# Tuning a minibinder against HisH

The target is the imidazole glycerol phosphate synthase subunit HisH from Actinomycetes.

Target sequence: MIPHMGWNTVDAAPGSQLFAGLDAGTRFYFVHSYAVQKWELETPGESPIAPPLVTWATHHVPFVAAVENGPLAATQFHPEKSGDAGAVLLSNWVKGIS

Starting binder: ELERLIREFRRRVEEVARYLPPRFRRVLLRAGRRLVREARSMPPRRARRLIRFMIRHPLGGASEDPEFFKRIVNQ

Predicted starting complex, target first:
């Protein structure tokens, strides 16, 4: 386990709604000691349901920073502590709900 | 176990949904039920990983700073 406290960028999933309009250098605030390092969901061919979009980041090793599954989303970072970038991300999420 | 995680996930979705206008609330609750169905059709290890992630930081941490969240949602 390697603690992660501070600002970092993410590798936004292609087609992400959450990260729309945010460039690759945008930083978000992380504070965690554990993170998901493997995301092993079934492929679309084995399930009628489309797989979630997975956004990765790196802190020593790659880890899951965000997941989007339709109107449901979750992040490892804290949008409420990420300044303007966090506000944009939440606004994007609200727009995607409709 | 997976069922305990599913109960917690549903509780978290309902918590976030209370901050949304009714039309968005209905969409979010429907999506939550759909994700539960998906999780029950997956191998249990993968289902637990998905649900645990979705519980910890749902929708950017609305419960951590409700006023920030409300401000963005209600614009």
């Amino acid at each position: 386990m390697i603690p992660h406290m501070g600002w970092n960028t993410v590798d936004a999933a292609p087609g992400s709604q959450l990260f729309a309009g945010l460039d690759a250098g945008t930083r978000f605030y992380f504070v965690h000691s554990y993170a998901v390092q493997k995301w092993e969901l079934e492929t679309p061919g084995e399930s009628p349901i489309a797989p979630p979009l997975v956004t990765w980041a790196t802190h020593h090793v790659p880890f899951v920073a965000a997941v989007e599954n339709g109107p449901l989303a979750a992040t490892q970072f804290h949008p409420e502590k990420s300044g303007d970038a966090g506000a944009v991300l939440l606004s994007n999420w609200v727009k995607g709900i409709s | 176990e997976l069922e305990r995680l599913i109960r917690e996930f549903r509780r978290r979705v309902e918590e976030v949904a209370r901050y949304l206008p009714p039309r968005f609330r209905r969409v979010l609750l429907r999506a939550g039920r759909r994700l539960v169905r998906e999780a029950r059709s997956m191998p249990p290890r993968r289902a637990r990983r998905l649900i645990r992630f979705m519980i910890r930081h749902p929708l950017g941490g609305a419960s951590e700073d409700p006023e920030f969240f409300k401000r963005i949602v209600n614009q």

Every structure here is modeled, and every verdict on binding is a prediction from those models rather than a measurement.

## The loop and helix 4

The first variant, P58W, ranks worse than the starting design, which is our reference until something beats it. The proline sits in the loop after the binder's helix 3 and only grazes the target's A73 and A74. With tryptophan there, the binder cannot be placed reliably on the target. The large ring may not fit, or the loop may depend on proline to hold its shape.

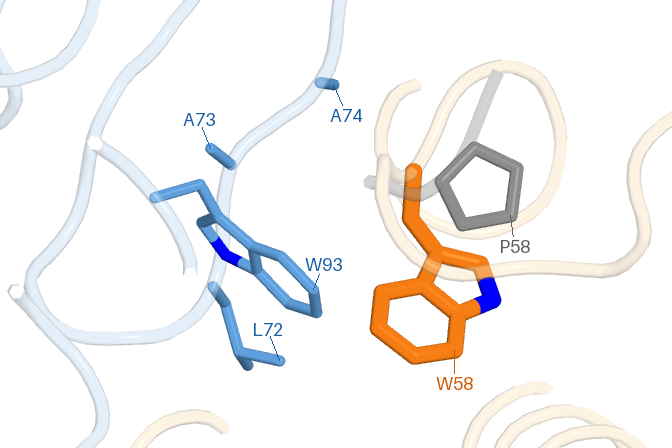
P58W near target residues L72, A73, A74 and W93, with the old side chain in gray, the new one in orange and the target's residues in blue. Here and below, any dashes link polar atoms that lie close in one sampled model; the text follows the consensus of the predictions, so the two can differ.

Making F68V and V73L together in helix 4 also ranks worse. In the reference, F68 lies against the target's P79, E80, A87 and L90, and V73 meets the target's V94. The variant has no dependable pose. Giving up a broad aromatic ring is a plausible cost, but the effects of the two mutations cannot be separated.

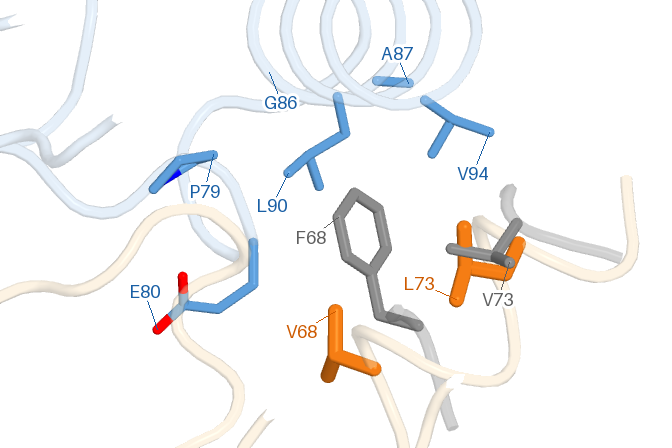
F68V and V73L with the target's P79, E80, A87, L90 and V94.

## Helices 2 and 3 and the adjoining loop

R49L, in helix 3, ranks better and becomes the reference. The arginine touches the target's V36, K38 and W39, hydrogen-bonds to the K38 backbone and forms a salt bridge with E40. Leucine gives up those polar bonds and simply rests against V36, W39 and E40. One reading is that a smaller residue is easier to accommodate here, and that arginine's bonds do not repay the cost of pinning down its long side chain.

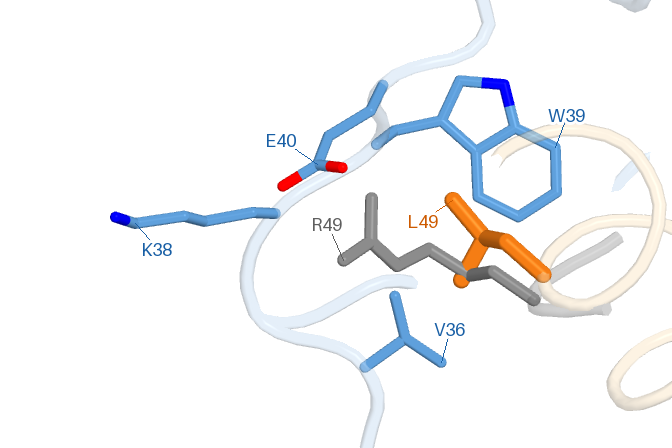
R49L beside the target's V36, K38, W39 and E40.

E38A, in helix 2, leaves the ranking about where it is and is not kept. The glutamate leans on the target's I49. With alanine, the binder adopts a different pose, in which position 38 just brushes the target's I97. Because the whole binder moves, this says little about the local fit of alanine.

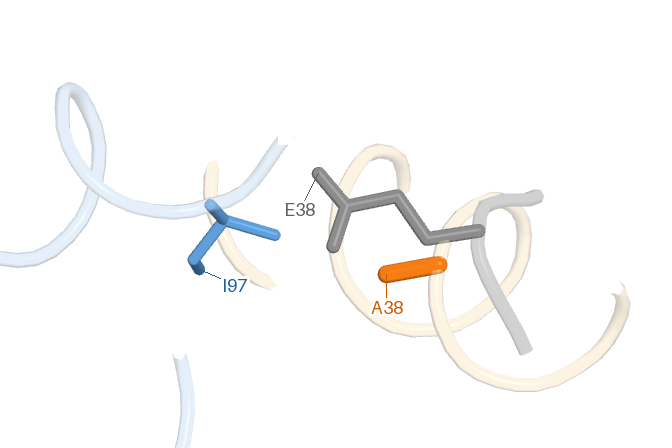
E38A near the target's I97, with the old binder superimposed on the new pose.

V27T, on the same helix, also ranks level with the reference, so valine stays. Valine contacts the target's P71 and I97. Threonine, similar in shape but carrying a hydroxyl, retains only P71, and the binder's F9 parts from the target's L72. These particular contacts appear to be dispensable.

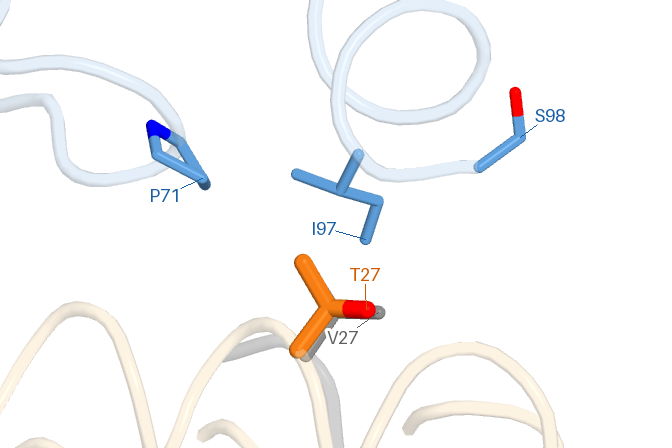
V27T with the target's P71, I97 and S98.

Back in the loop, P58N ranks worse. Asparagine skims the target's A73, A74 and T75, hardly more engaged than proline, while the binder's V73 loses the target's V94. Since both a bulky aromatic and a small polar residue fall short, proline probably matters for the way it restricts the loop's backbone.

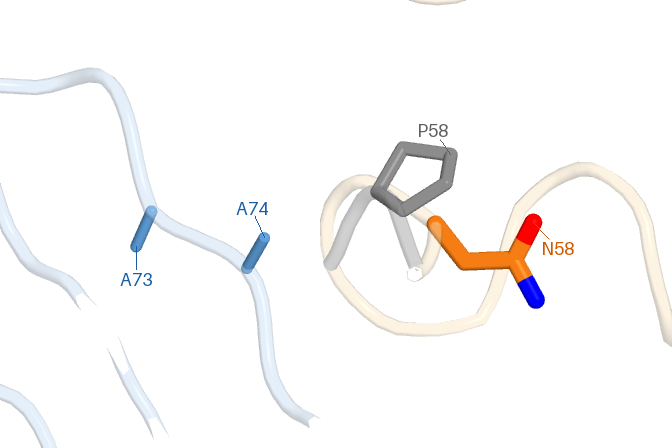
P58N next to the target's A73 and A74.

The helix 3 mutation F53M gives a worse ranking. Phenylalanine sits in a hydrophobic patch formed by the target's W39 and the strand residues V64, A66, V67 and A74. Methionine no longer reaches A66 or A74. The binder's neighboring M54 loses A74 too, although its L59 picks up the target's L90. A thin, flexible chain seems to cover this patch less well than a flat ring.

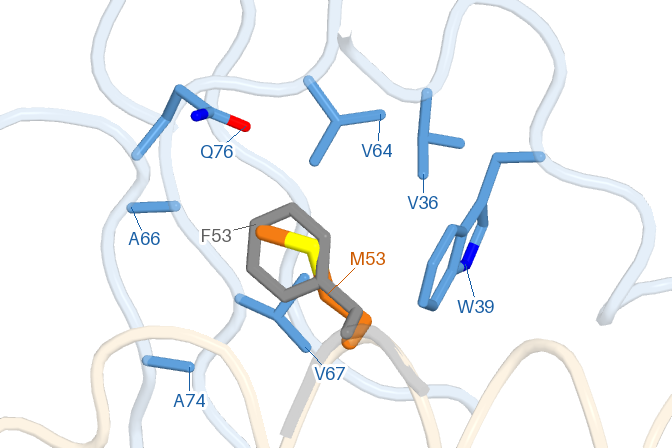
F53M among the target's W39, V64, A66, V67 and A74.

With A31I in helix 2, the design ranks far worse. Alanine's methyl group sits directly against the target's P71 and L72, and the isoleucine variant yields no trustworthy complex. The likely cause is crowding: where a helix approaches the target this closely, a larger, branched side chain could force the surfaces apart.

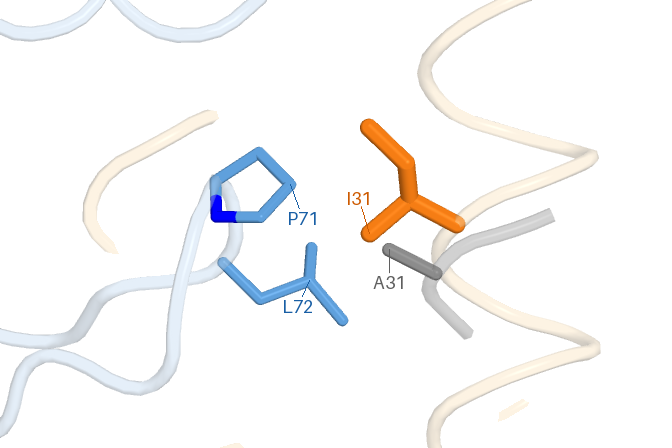
A31I facing the target's P71 and L72.

The helix 3 pair L50D and M54R ranks worse. In the reference, L50 contacts the target's W39 and L41, while M54 covers the target's V67, L72, A73 and A74. The variant's pose is too uncertain to interpret. Burying charges against nonpolar groups strips away their water without supplying partners, so either mutation, or both, could be responsible.

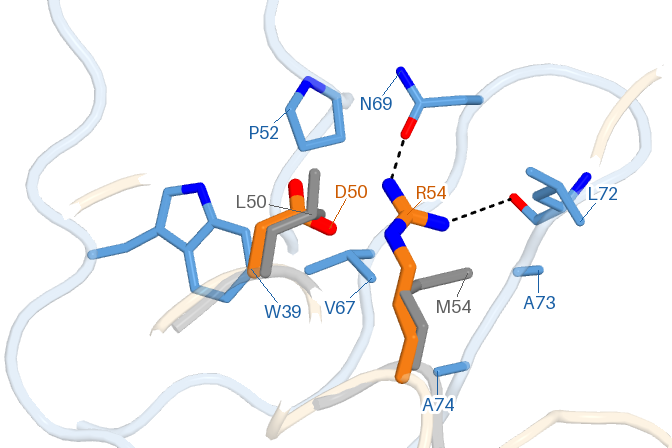
L50D and M54R with target residues including W39, V67, L72, A73 and A74.

L49P ranks about the same as the reference and is not carried forward. Leucine's contacts with the target's V36, W39 and E40 shrink to a light touch on W39, and the binder's R46 comes away from the target's L41. Leucine's packing therefore seems to add little in itself. Proline often disrupts helices, but may be tolerated this near the start of helix 3.

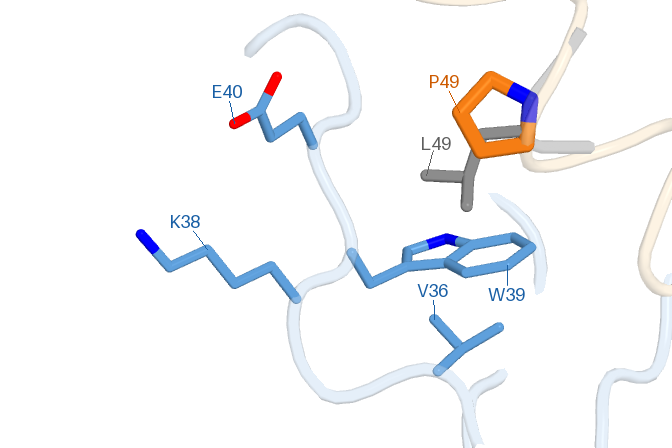
L49P alongside the target's V36, K38, W39 and E40.

## Around helices 1, 2 and 3

Combining V16Y in helix 1 with R46T in helix 3 makes the ranking worse. V16 has only glancing contact with the target's W93, whereas R46 lies along the target's E40 and L41 and hydrogen-bonds to the E40 backbone. No reliable pose emerges for the variant. Tyrosine might crowd its surroundings and threonine might be too short to replace arginine, but neither idea is tested alone.

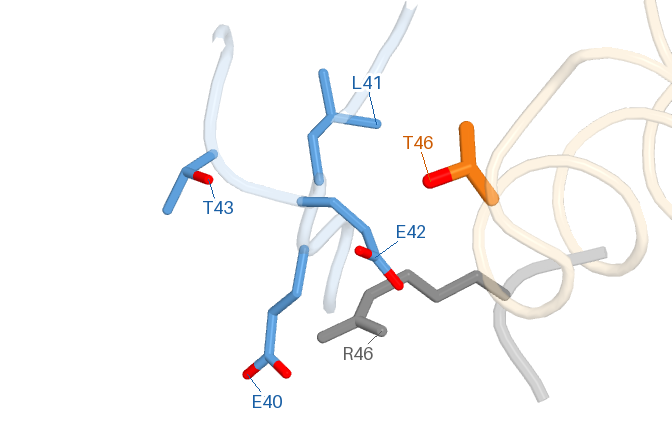
R46T near the target's E40, L41, E42 and T43.

F24K, in helix 2, ranks far better and joins R49L in the new reference. Phenylalanine touches the target's V94 and I97, at the end of a target helix. Lysine preserves that packing and adds hydrogen bonds to the backbones of the same residues. Elsewhere, the binder's V27 reaches the target's S98 and its R56 hydrogen-bonds to the target's Q76, while its V73 leaves V94.

The end of a helix exposes backbone carbonyls that an aromatic ring cannot satisfy. Lysine probably suits this site because its hydrocarbon stem supplies the packing while its charged tip caps those oxygens.

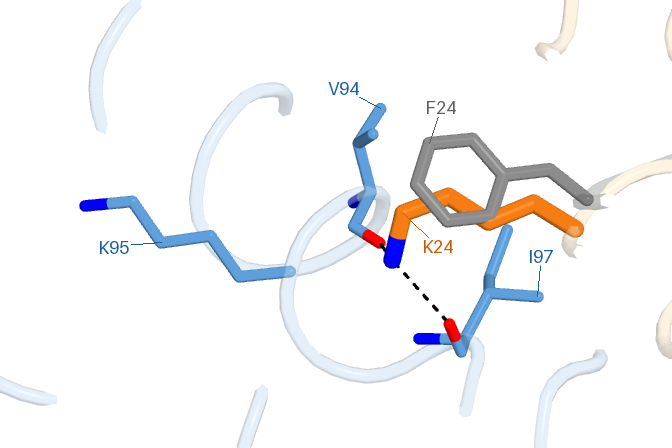
F24K with the target's V94, K95 and I97.

Against this reference, L49W ranks worse. Tryptophan meets the target's V36 and W39 just as leucine does, but the rest of helix 3 shifts its contacts. The binder's F53 trades the target's A66 for V36, M54 loses the target's V67, and R56 loses its hydrogen bond to Q76. The added bulk seems to unsettle the neighbors, which would fit with arginine also being disfavored here.

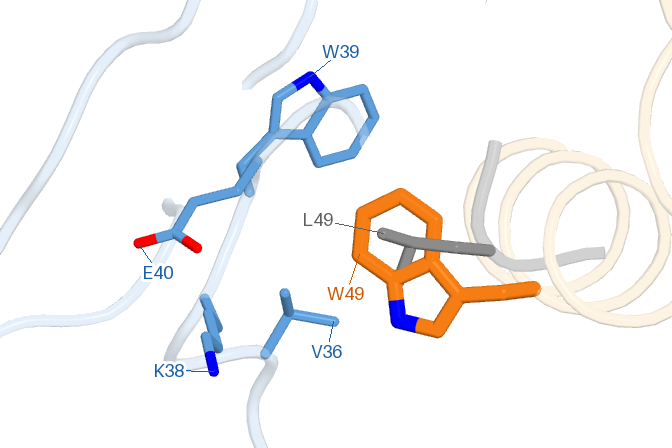
L49W beside the target's V36, K38, W39 and E40.

## Helix 4 and the loop before it

I72Y, in helix 4, comes out worse than the reference. Isoleucine nestles against A87, L90 and S91 on a target helix, and tyrosine keeps only A87 and L90. Farther off, the binder's R56 stops packing against the target's Q76, and its R46 gains a hydrogen bond to the target's E40 backbone. A compact aliphatic side chain may simply fit between these helices more easily than a long ring.

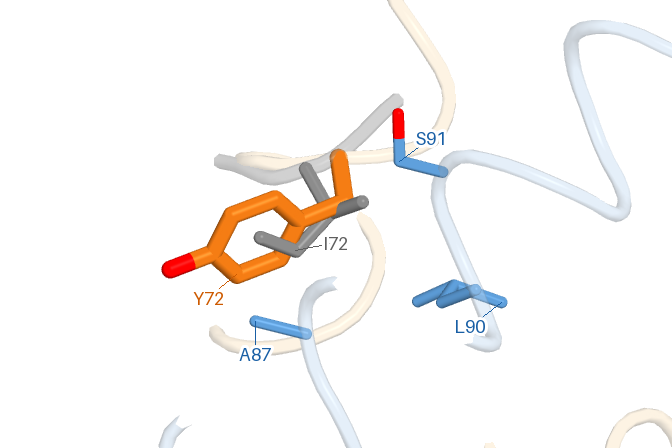
I72Y against the target's A87, L90 and S91.

The loop mutation L59F makes no real difference to the ranking, so leucine remains. In the reference, leucine only lightly contacts the target's A73 and W93. Phenylalanine presses against them more fully and reaches the target's L72 as well. The contacts do not explain why this extra packing brings no predicted gain.

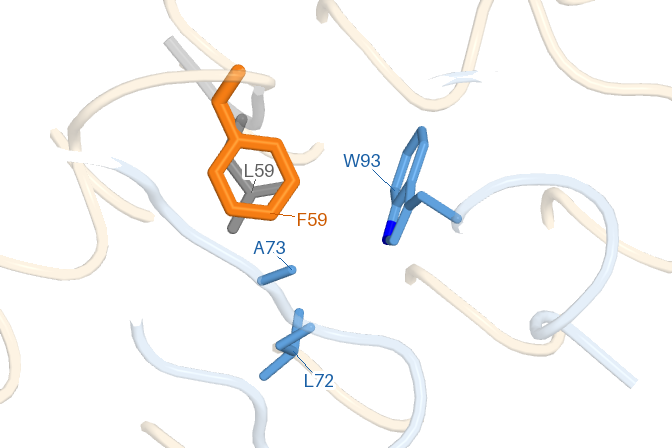
L59F with the target's L72, A73 and W93.

F68R ranks worse. The phenylalanine's packing against the target's P79, E80, A87 and L90 disappears, replaced by a hydrogen bond from arginine to the backbone of the target's G83. No salt bridge forms with the nearby E80. This variant isolates position 68, and suggests that covering the patch is worth more than the new polar bond.

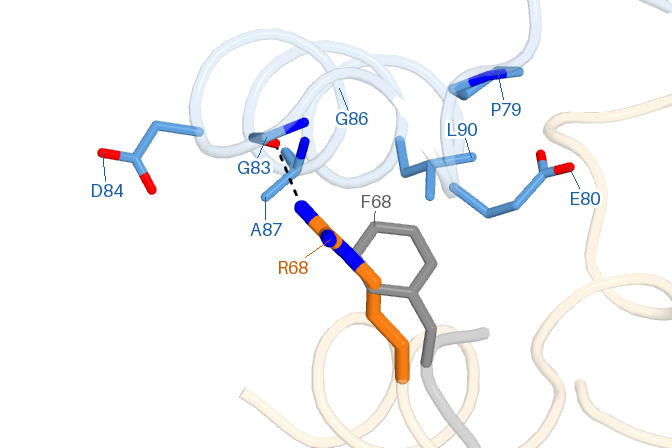
F68R among the target's P79, E80, G83, A87 and L90.

## Helices 2 and 3 against the target's loops

L49K ranks on a par with the reference, which stays unchanged. Lysine gives up leucine's contacts with the target's V36 and W39 and only grazes E40, and the binder's R56 loses its hydrogen bond to the target's Q76. With leucine, proline and lysine faring alike, neither charge nor hydrophobicity seems decisive at position 49. What the disfavored arginine and tryptophan share is a large, flat end group.

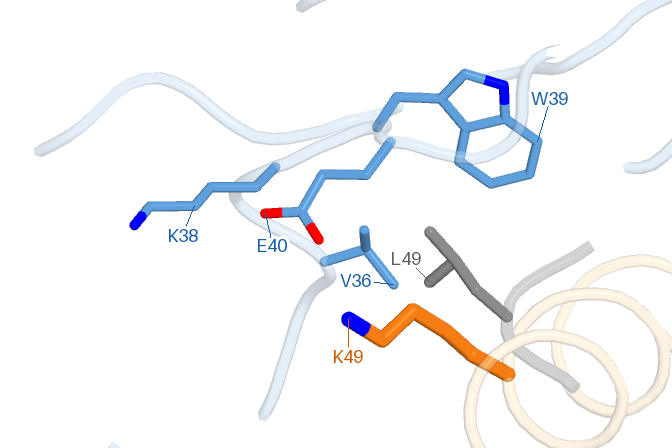
L49K near the target's V36, K38, W39 and E40.

Together, E38A and R46E rank better, and both are carried forward. Alanine 38 keeps the contact with the target's I49 and adds P48. Glutamate 46 stays against the target's L41 and gains a hydrogen bond to the backbone of the target's E42. The binder's L35, R37 and L20 also pick up the target's I49, P48 and W93, respectively.

A smaller residue at position 38 may let helix 2 settle closer to the target's loop while position 46 holds its backbone. E38A alone makes no difference on an earlier reference, but R46E is never tried alone, so the credit belongs to the pair.

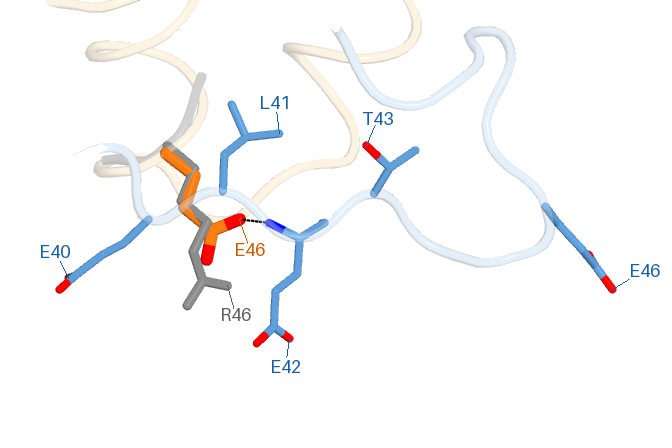
The binder's R46E with the target's E40, L41, E42 and T43.

Pairing L28V with A38L in helix 2 ranks worse. L28 touches the target's P71, L72 and W93, whereas the shorter valine meets only I97. At position 38, leucine holds on to the target's I49 but loses P48. The binder's F9, L35 and R37 lose the target's L72, I49 and P48, respectively, and its E46 ends up near the like charge of the target's E42. New contacts from the binder's H57 to the target's T75 and Q76 evidently do not compensate. Helix 2 appears to be seated less well, though either mutation could be the cause.

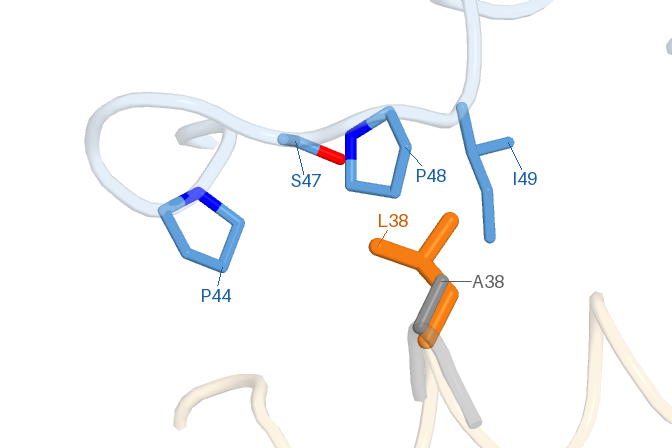
A38L beside the target's P44, S47, P48 and I49.

## The whole interface

The best design carries F24K, E38A, R46E and R49L. It ranks far better than the starting binder, and its interface is predicted with confidence.

Final binder: ELERLIREFRRRVEEVARYLPPRKRRVLLRAGRRLVRAARSMPPREARLLIRFMIRHPLGGASEDPEFFKRIVNQ

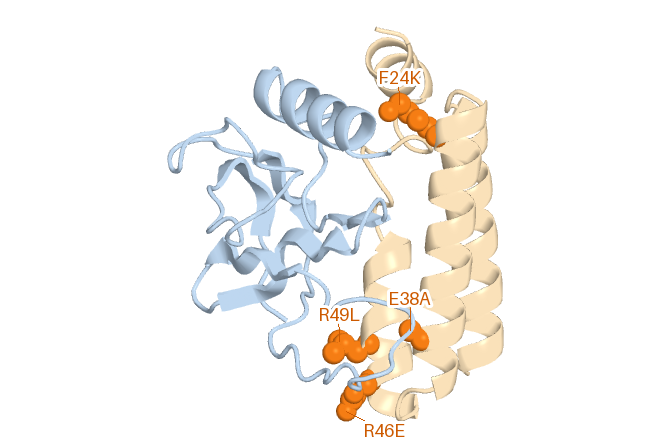
The final complex, with the target in pale blue, the binder in pale orange and the side chains that differ from the start as orange spheres.

## What HisH wants from a binder

The predictions favor a hydrophobic center. On binder helix 3, that means an aromatic F53 over the target's W39 and neighboring strands, flanked by nonpolar L50 and M54. Helix 2 does best with a small A31 against the target's P71 and L72, with L28 alongside. On helix 4, aromatic F68 and aliphatic I72 cover the target's A87 and L90. The binder's loop prefers proline at 58, between H57 and L59, whose backbones hydrogen-bond to the target's T75 and A73.

At the edges, the models favor polar side chains that reach the target's backbone while preserving packing. The clearest case is the binder's K24 at the target's V94 and I97. The binder's A38 and E46 are favored as a pair along the target's loop from L41 to I49. Binder position 49 accepts leucine, proline or lysine, and position 59 takes leucine or phenylalanine.

The predictions argue against extra bulk at binder positions 31 and 72, arginine or tryptophan at 49, replacing P58, removing the rings at 53 or 68, and placing charges at 50 and 54 together.